# Side-chain swaps in a minibinder against a DUF6416 protein

The target was a DUF6416 domain-containing protein from Saccharomonospora.

Target sequence: MFADDDPVWEQHSGGRGHRDRPEWRCPDDLALAETFYGTVRGRAKVFLDVLIDHPGILLGVTDLHHLTGEDAFGTRRSVAGVVSGLHRAHRDSGRRYPFHWWGGDFVCYGMKPGVAELFRRAREGGAA

Starting minibinder: SEEEKIIAEAEKLKEYLEKKGYKSLAQMLQQFFKRFLETKSPSYLEELREVIRFVERQVKEKEQ

Predicted complex (target, then binder):
Amino acid sequence: MFADDDPVWEQHSGGRGHRDRPEWRCPDDLALAETFYGTVRGRAKVFLDVLIDHPGILLGVTDLHHLTGEDAFGTRRSVAGVVSGLHRAHRDSGRRYPFHWWGGDFVCYGMKPGVAELFRRAREGGAA
Amino acid sequence: SEEEKIIAEAEKLKEYLEKKGYKSLAQMLQQFFKRFLETKSPSYLEELREVIRFVERQVKEKEQ
């Protein structure tokens, strides 16, 4: 598990436009995270839930496939397609993506523990 | 074998990363190395190979 301040988060391959937005802050951005989480549907929500449930852990495509049991997570290309389902929530949030990725070919994905806690709270509040 | 080559690459790279003080990259490599060793899955072996390539690229960029 990587802590919130680990240099690994600086080495991710995130897009330049994404990096110009502010980070998600726990607890200050809880309402915004509830909106983000509530907007996301389908397999994109499954992806998000897996990251929320594995704070600070870098997950490869094989991990994602194993944890979900879904063929949509069976290849790097299909996972990238699932992740594209977050675009509207991301665009509307005014924040960075709540996760990071590594490699130009998206070798793995991860969520900082602090962001995962924020979204865990958002998920629990939204479930009511 | 291909598996033995990848394991040797991972071990050599990990030793180098630790020597150079690239702790976060060493930890990243170790996580995927352990996942392969625990499962012996061909899918995890392929993922380990891709992580090795990514880490090597990062090291090359740092050392330019």

All structures and outcomes were computed rather than measured, with each effect drawn from a comparison of predicted complexes.

(1) The binder swap L25M left predicted binding about the same. In the binder's second helix, L25 had rested against target Q11, which methionine only grazed. The starting design remained the template, the best design so far and the basis for the next variant.

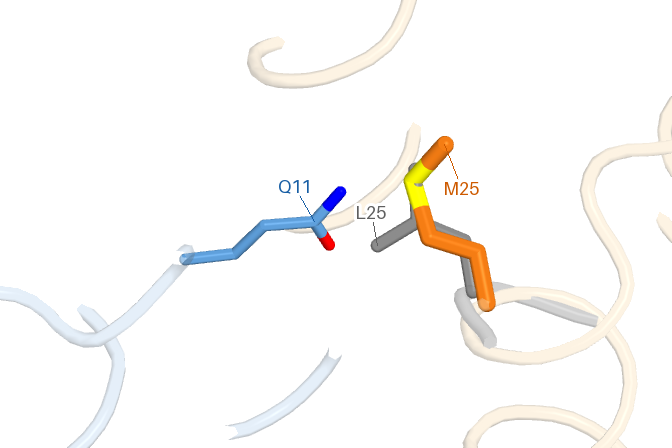
L25M beside target Q11, with the old side chain in gray, the new one in orange and the target in blue. Only one of the repeated predictions is pictured each time, with dashes for its possible hydrogen bonds; only those that persist from model to model count as bonds in the text.

(2) L25K likewise made no appreciable difference to predicted binding and was not kept. Lysine also hardly reached target Q11. Since both a nonpolar and a charged replacement were tolerated, this contact probably contributed little.

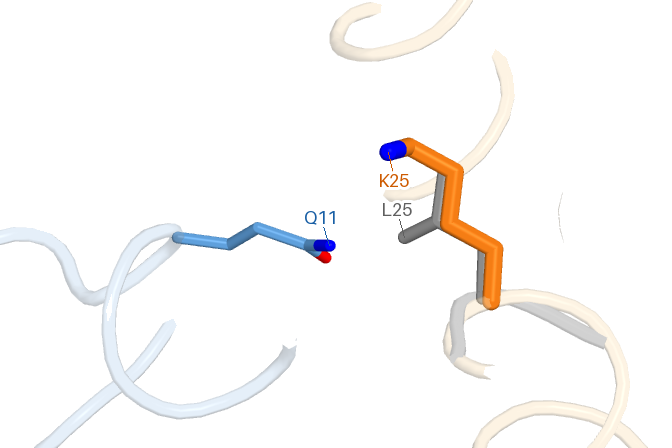
L25K beside target Q11.

(3) The F32K variant was predicted to bind more weakly. On the second helix, F32 had lain against target L58, G60 and C108. Lysine exchanged these contacts for a salt bridge to target D63 and contact with target F106. Although binder V51 and F54 also reached F106, and binder R57 paired with target D105, these gains apparently could not replace an aromatic ring on a largely nonpolar patch.

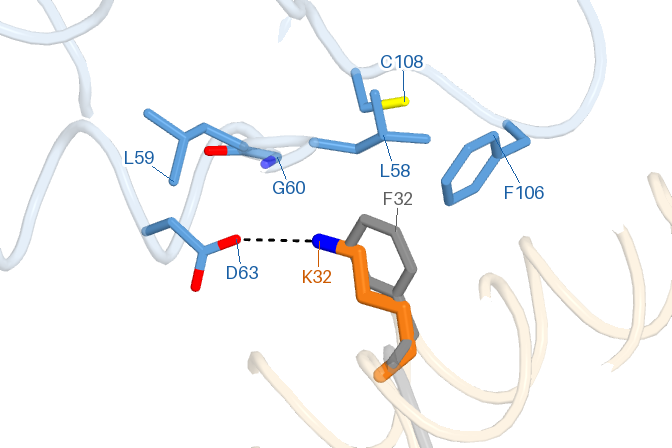
F32K among target L58, L59, G60, D63, F106 and C108.

(4) With R35I, predicted binding was weaker. R35, also on the second helix, had formed a salt bridge with target D63 and a hydrogen bond to the backbone of target L58. An isoleucine side chain can do neither, a plausible cause, although the variant could not be placed reliably on the target.

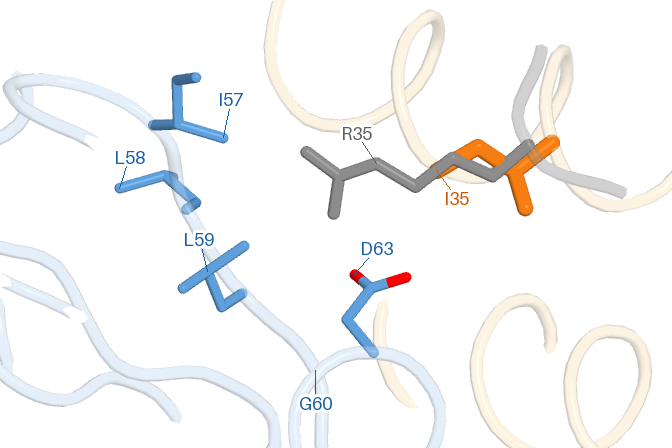
R35I with target I57, L58, L59, G60 and D63.

(5) S24N/Q27S/E47N was predicted to bind far more weakly. In the template, S24 had hydrogen-bonded to target D6, and Q27 to the backbone of target M1. E47, on the binder's third helix, had bonded to the backbone of target V61 and T62 and to the T62 side chain. The variant's binding geometry was uncertain, and no single swap could be blamed.

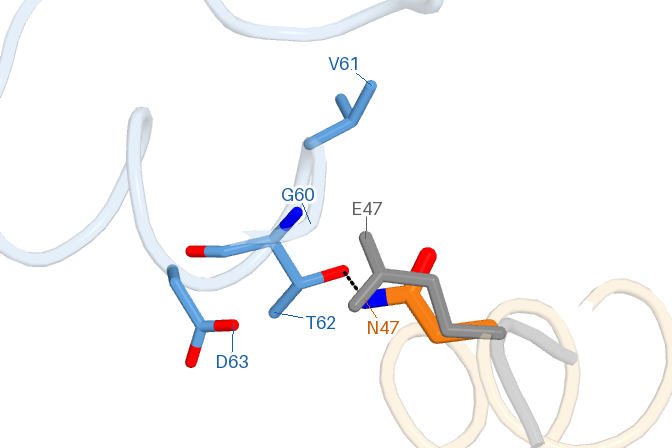
E47N with target G60, V61, T62 and D63.

(6) Q27K was predicted to bind more tightly and became the template. Like glutamine, lysine hydrogen-bonded to the backbone of target M1 and lay against target F2, so the contacts did not explain the gain. A positive charge may have suited the acidic stretch near the target's N-terminus.

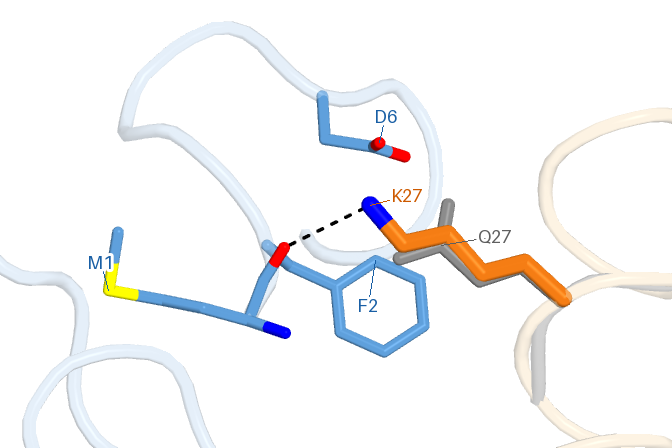
Q27K near target M1, F2 and D6.

(7) Predicted binding was far weaker for K27S/Y44M/E47S. The swaps removed the new lysine, the tyrosine hydroxyl that had bonded to target D63, and the glutamate that had held target V61 and T62. No dependable complex emerged, and any of these losses could have mattered.

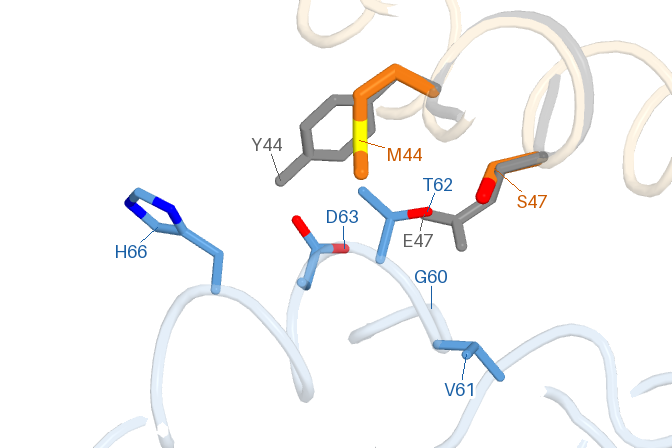
E47S and Y44M, overlaid on the earlier design's pose, with target G60, V61, T62, D63 and H66.

(8) The S43Y variant was predicted to bind more weakly. At this third-helix position, both residues touched target T62 and hydrogen-bonded to it through their own backbone. The contacts thus offered no explanation, though the larger ring found no new partner.

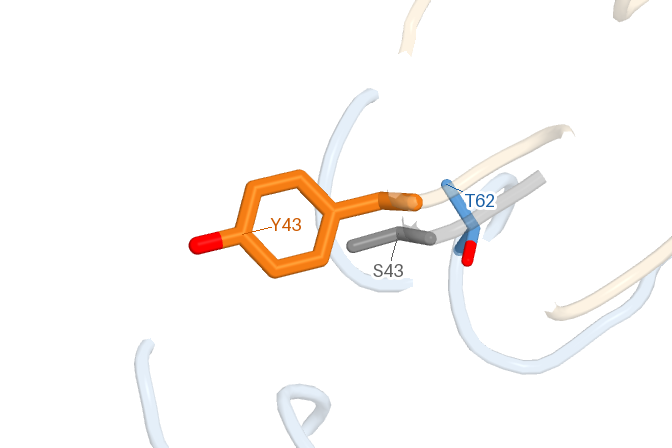
S43Y beside target T62.

(9) With F32W, the binder was predicted to bind far more tightly, and the swap joined Q27K in the template. Tryptophan kept the contacts with target L58 and C108, left G60, and reached L59 and F106. Binder E50 and V51 also met target F106, and binder R57 formed a salt bridge with target D105, while some contacts lapsed, including that of binder M28 with target W102. Lysine at position 32 had brought similar gains elsewhere, so the likelier cause was the broad indole ring covering more of the nonpolar patch.

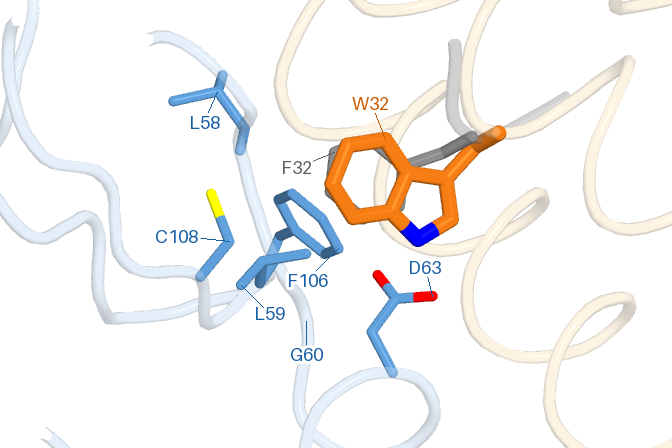
F32W among target L58, L59, G60, D63, F106 and C108.

(10) L25H/R35D/E47R was predicted to bind far more weakly. Two of the swaps reversed charges: aspartate at 35 would be expected to repel target D63, and arginine at 47 could not accept hydrogen bonds from target T62 as glutamate had. With no trustworthy placement of the variant, both explanations remained inferences.

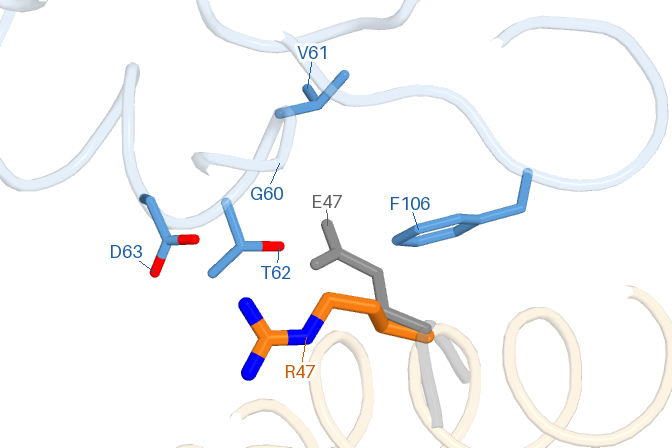
E47R, overlaid on the earlier design's pose, with target G60, V61, T62, D63 and F106.

(11) R35K gave far weaker predicted binding, and the binder's position on the target was left unresolved. Lysine preserved the positive charge, so charge alone seemed insufficient. Arginine's flat guanidinium group offers several hydrogen-bond donors, which probably let it engage target D63 and the L58 backbone at once.

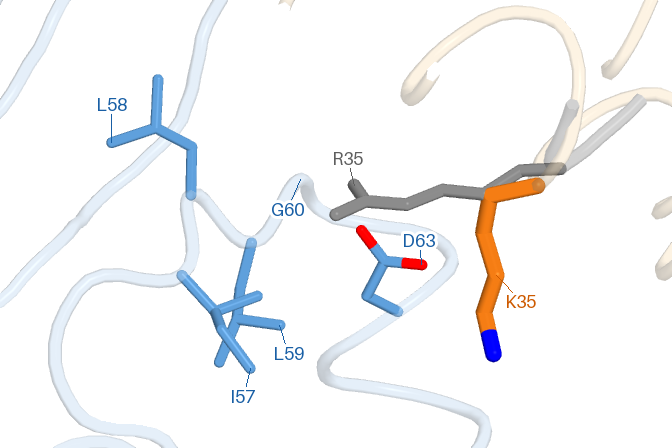
R35K, overlaid on the earlier design's pose, with target I57, L58, L59, G60 and D63.

(12) The S24Y/Q31Y/Y44S variant was predicted to bind far more weakly. Binder S24 had bonded to target D6, binder Q31 had touched target F2, and binder Y44 had covered target T62 and D63. Crowding near the target's N-terminus or loss of the ring at 44 might have been responsible, but the modelled complex was too uncertain to say.

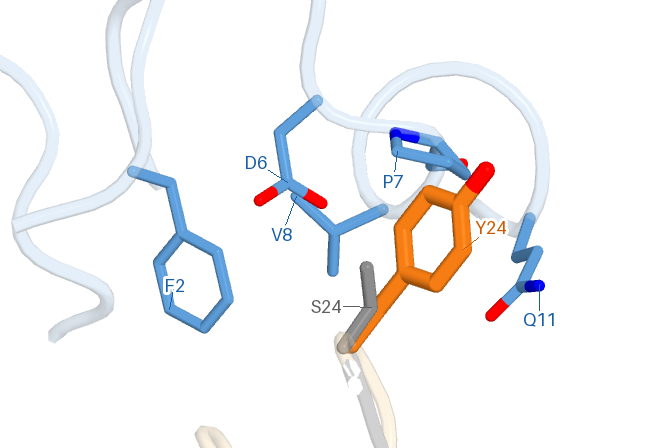
S24Y, overlaid on the earlier design's pose, with target F2, D6, P7, V8 and Q11.

(13) For L25F/R35Q/E47D, predicted binding was again far weaker, with no reliable arrangement of the two chains. Glutamine at 35 lacked the charge to pair with target D63, and aspartate at 47, one carbon shorter than glutamate, may have fallen short of target T62. The separate effects could not be distinguished.

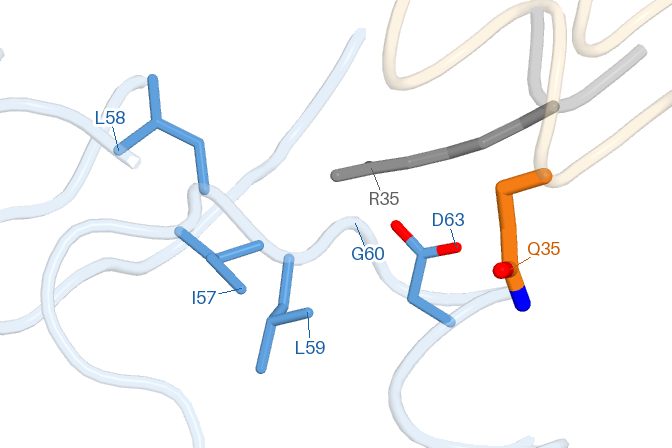
R35Q with target I57, L58, L59, G60 and D63.

(14) L25Y/R35I/R57K was predicted to bind far more weakly. Binder Y25 settled against target Q11, but I35 scarcely reached target D63, and K57 only brushed target D105. Both salt bridges were gone, as was one between binder E50 and target R76. New contacts, including a bridge from binder K27 to target D6, apparently did not compensate. R35I probably contributed, having been unfavorable alone.

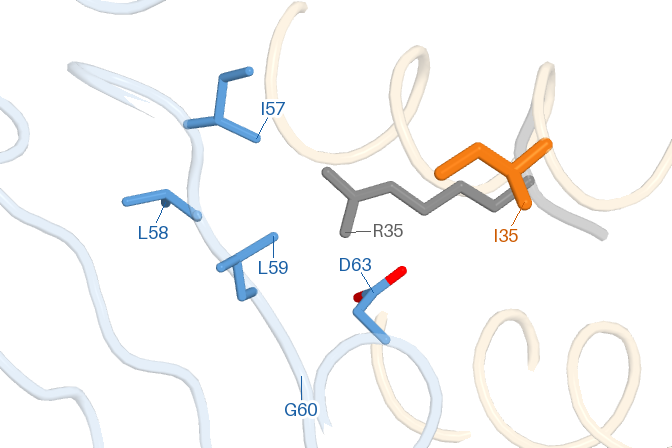
R35I with target I57, L58, L59, G60 and D63.

(15) F33L/V51A/F54Y was predicted to bind more tightly, and all three swaps entered the template. On the third helix, Y54 retained the ring contacts with target W102 and F106 and added a hydrogen bond to W102. Binder A51 still touched target F106, and binder M28 now did too, while binder W32 lost target L59. Position 33 made no lasting target contact before or after. The new hydrogen bond was a plausible source of the gain, but no variant isolated it.

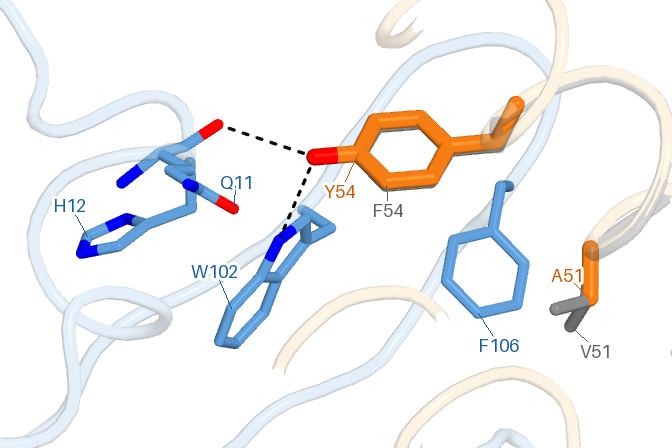
F54Y and V51A with target Q11, H12, W102 and F106.

(16) M28R weakened predicted binding. On the second helix, arginine touched the same target residues as methionine: L58, W102 and F106. Binder Y54, however, lost both its hydrogen bond and its packing with target W102. A long, charged side chain in this nonpolar cluster may have disturbed its neighbors.

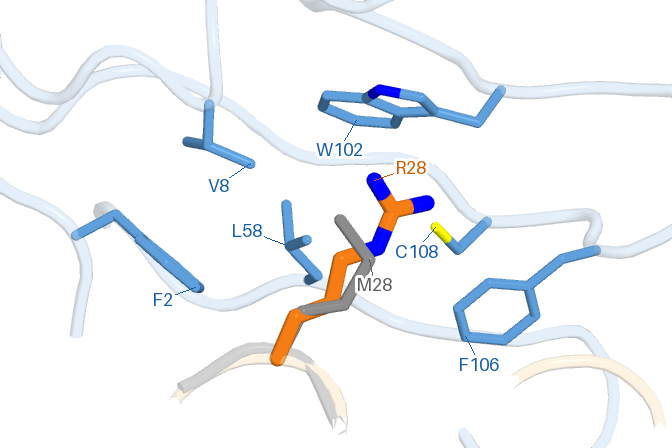
M28R among target F2, V8, L58, W102, F106 and C108.

(17) The A51F variant was predicted to bind far more weakly. Phenylalanine still met target F106, but binder M28 lost that residue and binder Y54 parted from target W102. Since alanine and valine had both been accommodated, the ring was probably too bulky for the space.

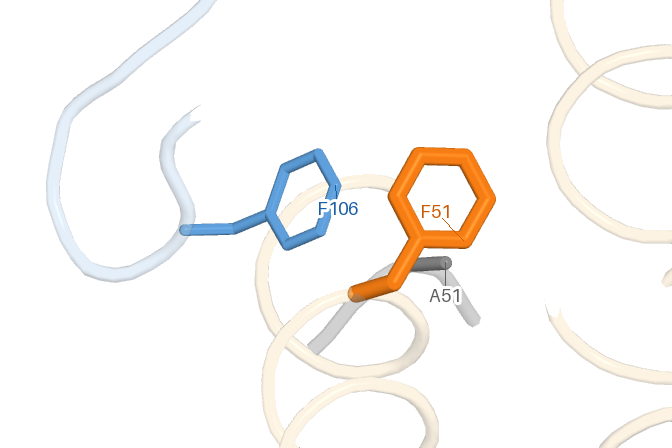
A51F beside target F106.

(18) With W32N/E50V/R57N, predicted binding was far weaker. Binder N32 lost target L58 and C108 and only skimmed F106. V50 stayed against target D105 and F106 but could not pair with R76, and N57 gave up the bridge to target D105. The hydrogen bond from binder Y54 to target W102 also disappeared. Losing the indole was probably costly, although its share was not isolated.

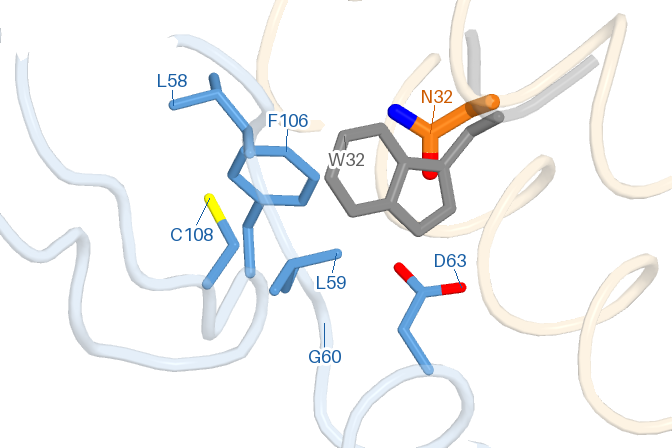
W32N among target L58, L59, G60, D63, F106 and C108.

The best design overall was variant 15, which carried Q27K/F32W/F33L/V51A/F54Y and was predicted to bind far more tightly than the starting design.

Final sequence: SEEEKIIAEAEKLKEYLEKKGYKSLAKMLQQWLKRFLETKSPSYLEELREAIRYVERQVKEKEQ

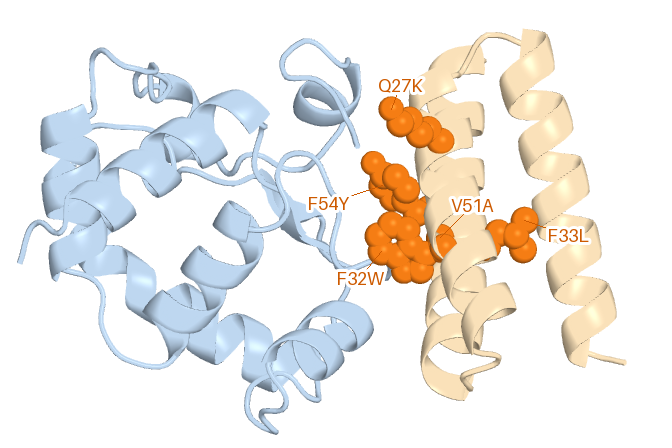
The final complex, with the target in pale blue, the binder in pale orange and side chains that differ from the start as orange spheres.

The predictions favored a binder whose second and third helices covered the nonpolar surface of target L58, W102, F106 and C108. Tryptophan at binder position 32 gave the largest gain from a single swap. Around it, the preferred residues were methionine at 28, a small side chain at 51 and tyrosine at 54, although A51 and Y54 were introduced only together, along with L33.

Among the polar contacts, the strongest evidence supported arginine at 35, spanning target D63 and the L58 backbone. Lysine was favored at 27, beside the target's N-terminus, and serine over tyrosine at 43. The best design also kept binder S24 on target D6, Y44 on target D63, E47 on target T62, and salt bridges from E50 and R57 to target R76 and D105, respectively, although these positions were changed only in combination. Position 25 tolerated methionine or lysine. The predictions argued against replacing binder R35, even with lysine, against a positive charge at 28 or 32, and against a bulky ring at 43 or 51.